# Fitting a nanobody to a bacterial repressor

A tyrosine on a helix, with leucine and a second tyrosine one turn away, marks the site considered here on the poly-beta-hydroxybutyrate-responsive repressor from Bacillales. The binder is a 123-residue nanobody. All structures and binding changes are computed predictions, not observations.

Target sequence: MERGLLGKAPKNFLLPYILLILREVPVHGYELVQKLAVFGFQDVDRGNVYRILRQLEKDHYVQSEWNTETAGPAKRLYSLTDAGEAYLRLYAAELERYQSMLDQFFRTYSSILNLYNPFLGVSGGPLTDPANSTKTGRSHHDPGHPESKET

Starting nanobody: QVQLQESGGGLVQAGGSLRLSCTTSGRTSSIFLMSWFRQAPGEEREFVGAILVRSGLTDYADSVKGRFTISRDNAKNTFYLQMNSLKTEDTAVYYCAALVLLGSAGEEGKTYWGQGTQVTVSS

The predicted pose of the binder on its target:
Amino acid sequence: MERGLLGKAPKNFLLPYILLILREVPVHGYELVQKLAVFGFQDVDRGNVYRILRQLEKDHYVQSEWNTETAGPAKRLYSLTDAGEAYLRLYAAELERYQSMLDQFFRTYSSILNLYNPFLGVSGGPLTDPANSTKTGRSHHDPGHPESKET
Amino acid sequence: QVQLQESGGGLVQAGGSLRLSCTTSGRTSSIFLMSWFRQAPGEEREFVGAILVRSGLTDYADSVKGRFTISRDNAKNTFYLQMNSLKTEDTAVYYCAALVLLGSAGEEGKTYWGQGTQVTVSS
Repeated sequence: MERGLLGKAPKNFLLPYILLILREVPVHGYELVQKLAVFGFQDVDRGNVYRILRQLEKDHYVQSEWNTETAGPAKRLYSLTDAGEAYLRLYAAELERYQSMLDQFFRTYSSILNLYNPFLGVSGGPLTDPANSTKTGRSHHDPGHPESKET
Repeated sequence: QVQLQESGGGLVQAGGSLRLSCTTSGRTSSIFLMSWFRQAPGEEREFVGAILVRSGLTDYADSVKGRFTISRDNAKNTFYLQMNSLKTEDTAVYYCAALVLLGSAGEEGKTYWGQGTQVTVSS
């Protein structure tokens, strides 16, 4: 089974989650792959994660240094640059706006269903005339993920 | 492929203003983040600011906050860096950089760079 927390994580979230993990604490590349699995990226190719890290470093969003604090061979430790921090902040702000929009959507949706949905023999809203019965019970969960891709 | 061309650089006196342009072409709908960087001789590239293409949200380095503003003109596929209250330490080659978040295989997280435009601030 390849589904994680919410099923398979959308590929357009891979890059922002890499930056998010690197903001928490500098990590080695192998640790990054392990942490990504927690966010639903269990089936991501490790080679692709390393390619992305090197691209981000080339493009000044990520930096690396050799970690000499542990026993054994030195390993590359990755962290964010100022540009990487700004990118993460902007992406997080955009996600917060989406979260607010979703909260508003579901509050409105729930209000509509609660006013007009005769839940298991209970009358609907407080000031309605005899309402048409609705045929189904309470609202259902909205299972959608964003699946859009730019092409 | 995304192509970028900066323009608008030049010589300006301290305290003055200048507006840089970054014209984009190619698969411009794939651009997620547009950033401005600068590089003075003998120094590493320094982040200046960025704009999220879809939302218009911006963020800036502390050294330019309040003086520089990033904007866009969708009709012209052009991003701008308005630089006000310029200081001699703002002298650098300025680059725009487009980060592609989604695209064909191998383009994830790729940044496309312009050639740069020189800004010189005289005292």

Numbering runs sequentially along each chain, not by an antibody scheme. The tyrosine is target Tyr87, initially touched by binder Phe32, Leu33 and Leu99. The nanobody meets the target through its framework and its three binding loops, CDR1 to CDR3. Each step makes substitutions in the working design, the best nanobody so far.

## 1. S35R

Binder Ser35 in CDR1 grazes target Tyr61. The interaction made by the S35R variant is predicted to lose much of its strength, and the starting design stays. No reliable bound arrangement emerges; arginine may be too long for this space.

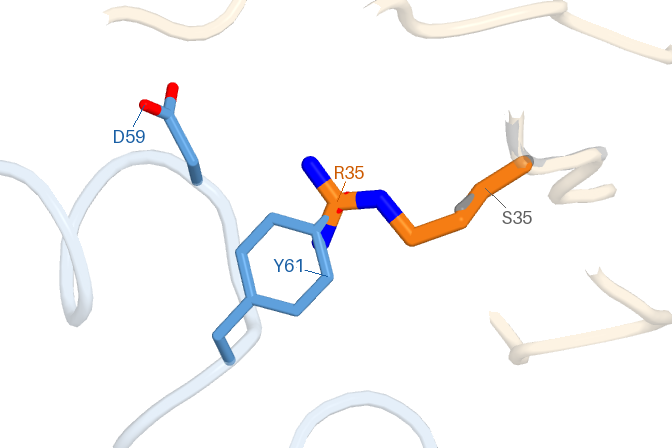
S35R overlaid on the earlier pose near target Asp59 and Tyr61, with the old side chain gray, the new one orange and target residues blue. Only one of the repeated predictions is pictured each time, with dashes for its possible hydrogen bonds; the text follows the consensus of the predictions, so the two can differ.

## 2. L33N+A50G+G109D

Binder Leu33 rests against target Tyr61 and Tyr87. Ala50 in CDR2 brushes target Leu90, and Gly109 in CDR3 skims target Leu15, Gln55 and Asp59. In this variant, the binder's modelled hold is far weaker, so it is discarded. Its placement is uncertain, but polar asparagine may cover the tyrosines poorly.

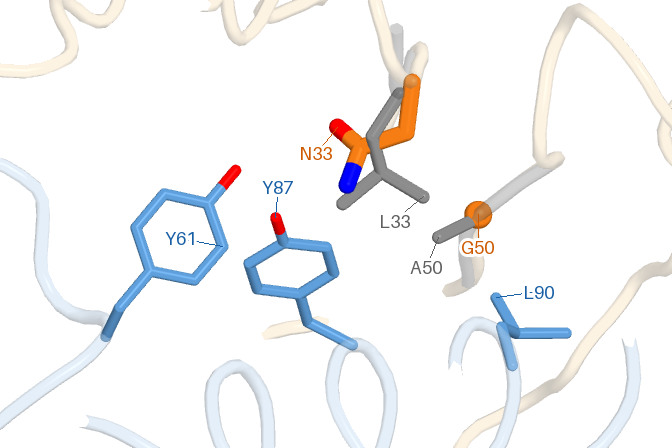
L33N+A50G overlaid on the earlier pose, with target Tyr61, Tyr87 and Leu90.

## 3. F32M+D59V

Binder Phe32 in CDR1 meets target Tyr87 and Tyr91. Binder Asp59 in CDR2 lies against target Ala86 and Leu90 and forms a salt bridge with Arg89. The substitutions greatly weaken predicted binding and are dropped. New contacts cannot be assigned, though losing both an aromatic ring and a charge pair could be costly.

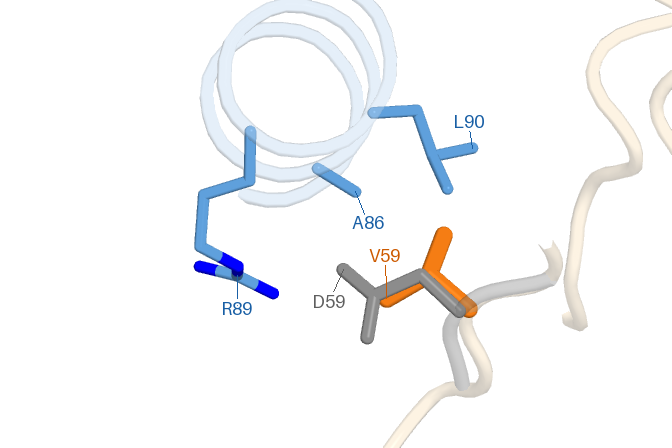
D59V beside target Ala86, Arg89 and Leu90.

## 4. A50Y

Binder Ala50 has only glancing contact with target Leu90. Owing to A50Y, the complex is expected to weaken sharply, and alanine stays. The variant finds no dependable pose, perhaps because a large ring cannot fit against the helix.

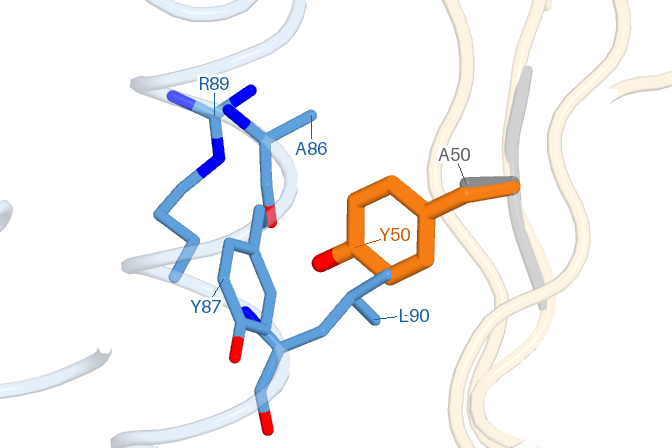
A50Y overlaid on the earlier pose, with target Ala86, Tyr87, Arg89 and Leu90.

## 5. S30F+F32L+S35R

In CDR1, Ser30 has no lasting target contact, Phe32 meets target Tyr87 and Tyr91, and Ser35 grazes target Tyr61. The combination leaves a far weaker predicted binder, with no trustworthy pose, and is rejected. S35R is damaging alone, so little can be learned about its companions.

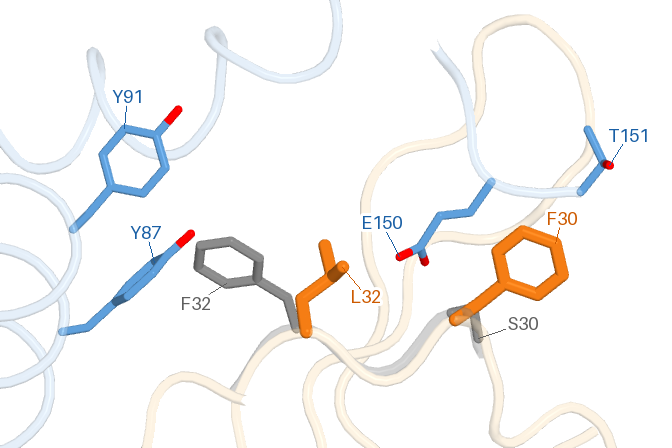
S30F+F32L overlaid on the earlier pose, with target Tyr87 and Tyr91.

## 6. L33W+T58Y+T111Y

Binder Leu33 covers target Tyr61 and Tyr87, and Thr58 in CDR2 brushes target Leu90. Thr111 in CDR3 presses on target Asp59 and hydrogen-bonds to it. The variant's computed interaction loses considerable strength, and the working design stands. Its geometry is unresolved; three larger rings may crowd the interface.

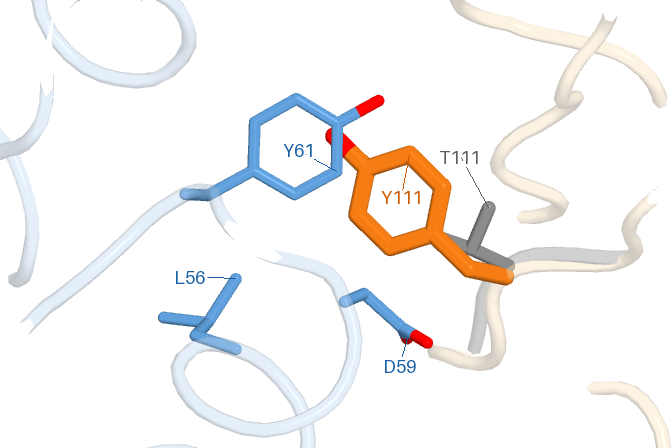
T111Y overlaid on the earlier pose, with target Leu56, Asp59 and Tyr61.

## 7. D59Q+L102Y

Binder Asp59 pairs with target Arg89, and Leu102 in CDR3 leans on target Asn12. In this variant, the predicted hold is about unchanged, and neither substitution is adopted. Binder Gln59 fits against target Ala86, Arg89 and Leu90, while Tyr102 scarcely reaches target Asn12 and binder Leu57 leaves target Ala93. The salt bridge seems replaceable when packing is preserved.

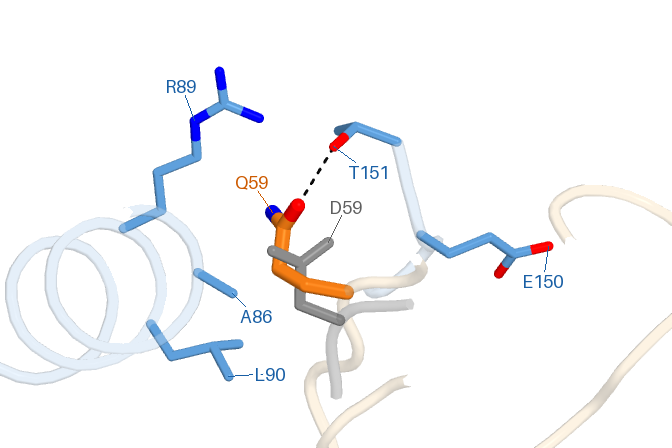
D59Q beside target Ala86, Arg89 and Leu90.

## 8. S35G+D59G+L101Y

Binder Ser35 grazes target Tyr61, binder Asp59 contacts target Ala86, Arg89 and Leu90, and Leu101 in CDR3 meets target Leu15. These substitutions severely weaken modelled binding and are set aside. No clear pose results. The glycines may loosen the binding surface, or the tyrosine may crowd it.

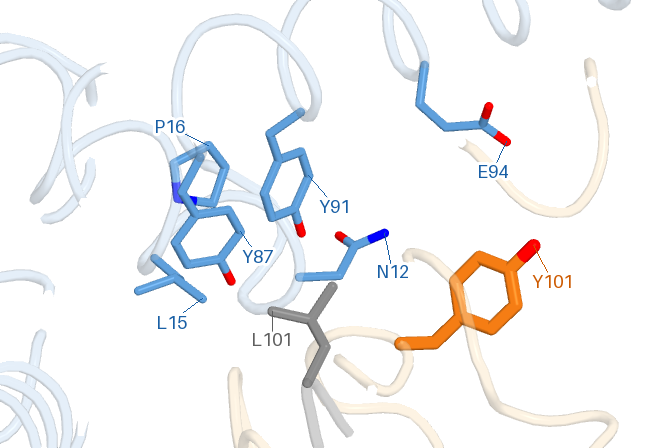
L101Y with target Asn12, Leu15, Pro16, Tyr87 and Tyr91.

## 9. L33G+S55M+T111D

Binder Leu33 covers target Tyr61 and Tyr87, Ser55 in CDR2 skims target Glu94 and Arg97, and Thr111 hydrogen-bonds to target Asp59. With these substitutions, the complex is predicted to weaken, and none is kept. The arrangement is uncertain, but glycine removes a nonpolar side chain, and the new aspartate may repel target Asp59.

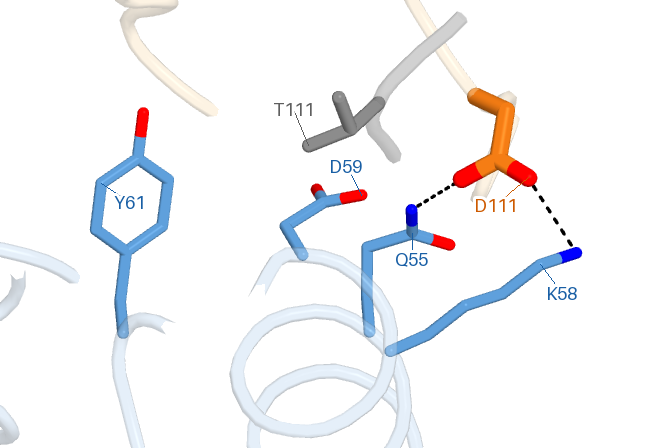
T111D with target Gln55, Lys58, Asp59 and Tyr61.

## 10. A50F+S55W+K110Y

All three binder residues make light contact: Ala50 with target Leu90, Ser55 with target Glu94 and Arg97, and Lys110 in CDR3 with target Gln55 and Asp59. The changes leave a much weaker predicted binder and are discarded. No credible pose emerges; as in step 4, a ring at position 50 may not fit.

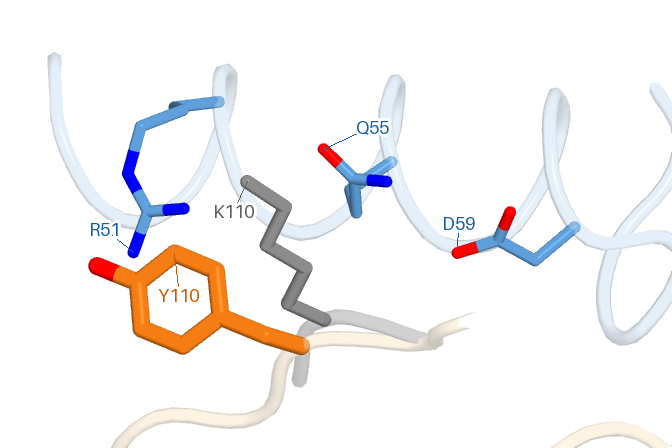
K110Y overlaid on the earlier pose, with target Arg51, Gln55 and Asp59.

## 11. L99I+L101N+K110F

In CDR3, Leu99 contacts target Tyr87, Leu101 meets target Leu15, and Lys110 brushes target Gln55 and Asp59. The variant's interaction gains predicted strength, and it becomes the working design.

Binder Ile99 reaches both Tyr61 and Tyr87 of the target, Phe110 lies against target Gln55, and Asn101 makes no persistent contact. Better nonpolar packing at positions 99 and 110 is a plausible cause, although no substitution is tested alone.

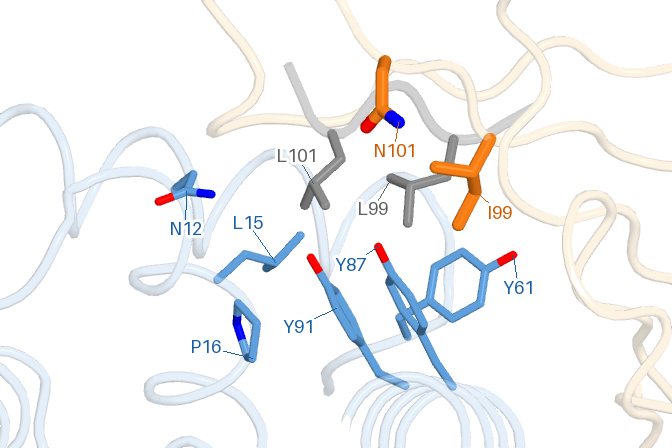
L99I+L101N with target Leu15, Tyr61, Tyr87 and Tyr91.

## 12. S35L+A50K+D59Y

Binder Ser35 now hydrogen-bonds to target Tyr61, Ala50 brushes target Leu90, and binder Asp59 pairs with target Arg89. In this variant, the expected hold is far weaker, so the step 11 design stays. Its pose is unreliable. Leucine cannot make serine's hydrogen bond, and the added bulk may force the surfaces apart.

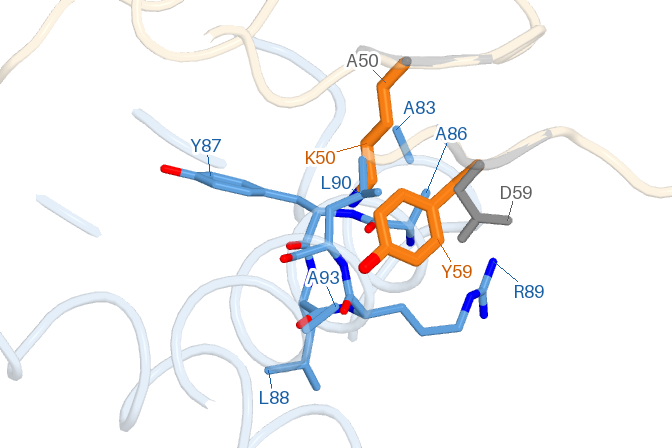
A50K+D59Y overlaid on the earlier pose, with target Ala86, Tyr87, Arg89 and Leu90.

## 13. R54S

Binder Arg54 in CDR2 forms a salt bridge with target Glu94. This single substitution strengthens predicted binding and is carried forward.

Ser54 hydrogen-bonds to the same glutamate. Binder Leu33 gains contact with target Leu90, while binder Ser55 loses its hydrogen bond to Glu94 and binder Leu57 leaves target Ala93. A short, neutral side chain may settle more easily near the target's positive Arg97, outweighing the lost salt bridge.

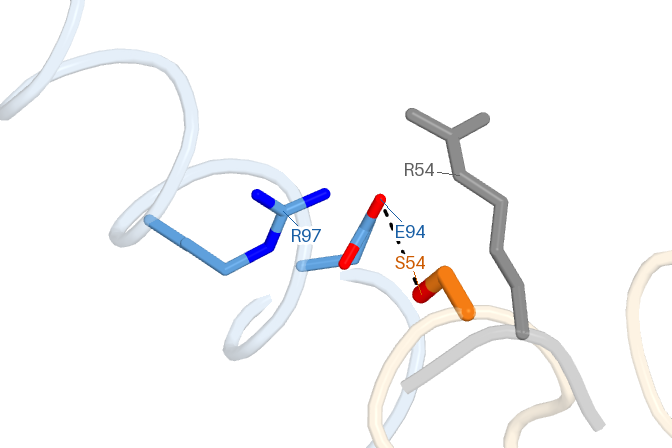
R54S beside target Glu94 and Arg97.

## 14. L52A+G109K

Binder Leu52 in CDR2 rests against target Glu94, and Gly109 now has no lasting contact. Owing to L52A+G109K, the modelled complex strengthens, and both join the working design.

Ala52 only grazes target Leu90, and Lys109 finds no steady partner, but binder Thr111 gains a hydrogen bond to target Gln55. The substituted residues' own contacts do not explain the gain; the loops may seat differently.

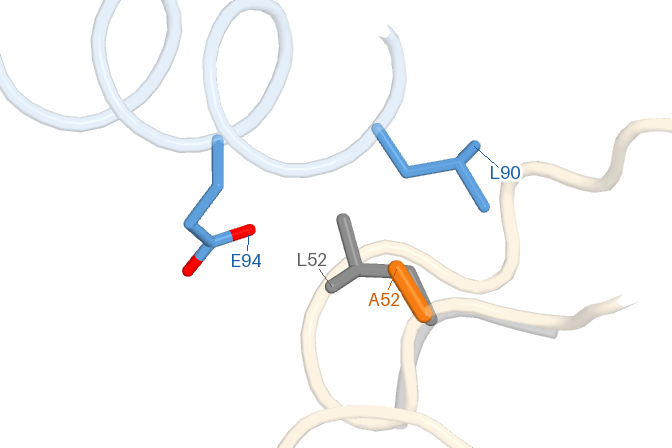
L52A beside target Leu90 and Glu94.

## 15. E107D+F110Y

Binder Glu107 in CDR3 sits near the like-charged target Asp45. Binder Phe110 now nestles among target Leu15, Ile52, Gln55 and Leu56. The pair of substitutions leaves a weaker predicted binder and is dropped. Asp107 brushes target Arg51, while Tyr110 loses both leucines, suggesting that a hydroxyl suits this largely nonpolar patch poorly.

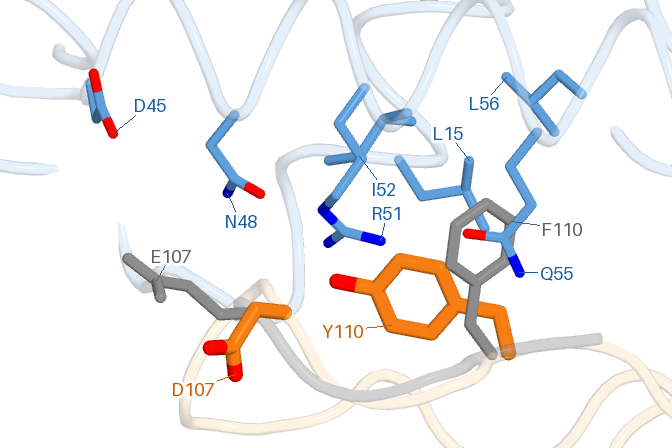
E107D+F110Y with target Leu15, Asp45, Arg51, Ile52, Gln55 and Leu56.

## 16. T58W+F110V+T111L

Binder Thr58 skims target Leu90, Phe110 occupies its nonpolar patch, and Thr111 hydrogen-bonds to target Gln55 and Asp59. The variant's computed interaction is far weaker than that of the working design, which stays.

Trp58 still only skims Leu90, and Val110 hardly reaches target Leu15 and Gln55. Leu111 contacts target Gln55, Leu56, Asp59 and Tyr61 without hydrogen bonds. Its extra packing apparently cannot repay the loss of those bonds and the ring.

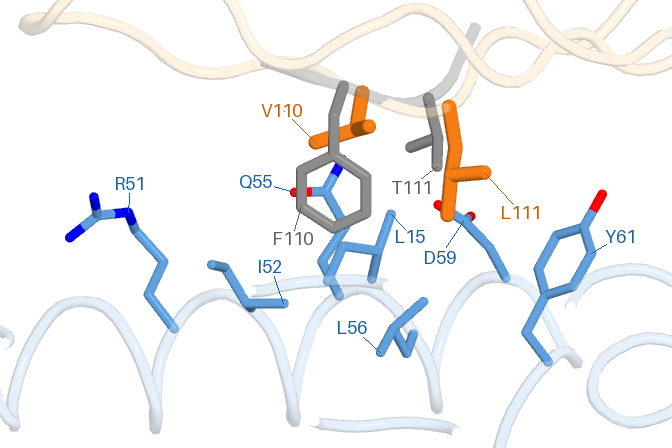
F110V+T111L with target Leu15, Ile52, Gln55, Leu56, Asp59 and Tyr61.

## 17. S55T+E107D

Binder Ser55 grazes target Glu94 and Arg97, and Glu107 lies near target Asp45. In this variant, the predicted hold is essentially unchanged, and the working design is retained. Thr55 sits more closely against Glu94 and Arg97, while Asp107 brushes target Asn48 and Arg51. Unless the effects cancel, E107D is tolerated, which points to F110Y as the liability in step 15.

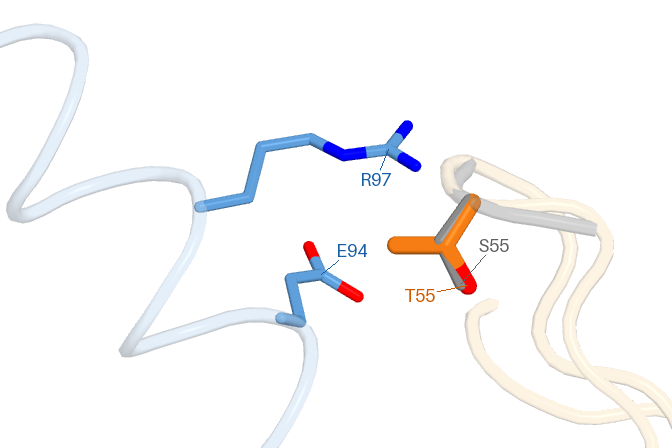
S55T beside target Glu94 and Arg97.

## 18. F32I+S55Y

Binder Phe32 now contacts target Tyr87, Tyr91 and Glu94, while Ser55 skims target Glu94 and Arg97. The substitutions weaken predicted binding and are not kept.

Ile32 retains only Tyr87. Tyr55 lies against Glu94 and Arg97, with a backbone hydrogen bond to the former, and binder Phe37 gains contact with target His60. Lost aromatic coverage at position 32 probably outweighs these additions.

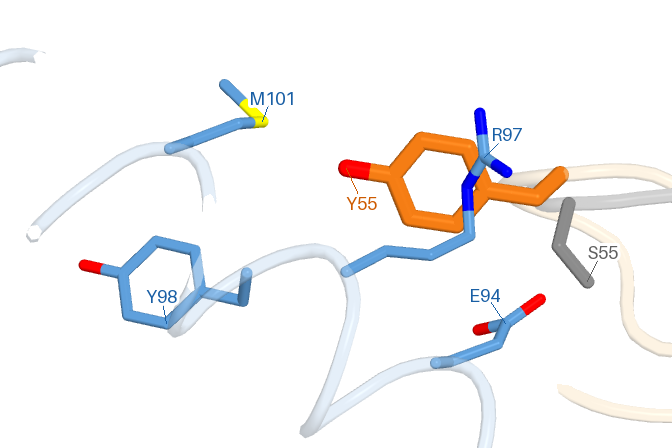
S55Y with target Glu94, Arg97, Tyr98 and Met101.

## What this target asks of a binder

The best design comes from step 14. It carries L52A+R54S+L99I+L101N+G109K+K110F, has a confidently modelled interface, and is predicted to bind far better than the starting nanobody.

Final sequence: QVQLQESGGGLVQAGGSLRLSCTTSGRTSSIFLMSWFRQAPGEEREFVGAIAVSSGLTDYADSVKGRFTISRDNAKNTFYLQMNSLKTEDTAVYYCAAIVNLGSAGEEKFTYWGQGTQVTVSS

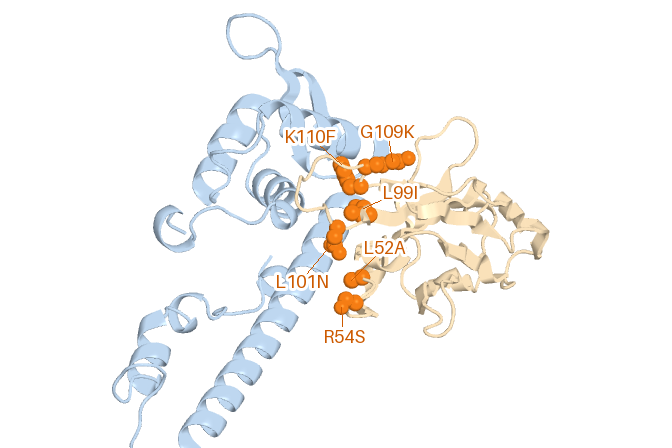
The final complex, with the target pale blue, the binder pale orange and side chains that differ from the start as orange spheres.

The predictions favor nonpolar cover around target Tyr87: an aromatic ring at binder position 32 and aliphatic side chains at 33 and 99. They also favor phenylalanine at 110, against target Leu15, Ile52, Gln55 and Leu56. Framework Phe37, Arg45, Phe47 and Trp113, never varied here, extend the interface around target His60 and Ala83.

Small polar binder residues supply hydrogen bonds: Ser35 to target Tyr61, Ser54 to target Glu94 and Arg97, and Thr111 to target Gln55 and Asp59. Binder Asp59 pairs with target Arg89, although glutamine appears acceptable in its place.

The predictions most directly disfavor arginine at binder position 35 and tyrosine at 50, suggesting that both positions should stay small, and they prefer serine to arginine at 54. Less certainly, because the substitutions come in groups, they favor keeping Phe32, Leu33, Phe110 and Thr111 over every replacement tried in those residues' place.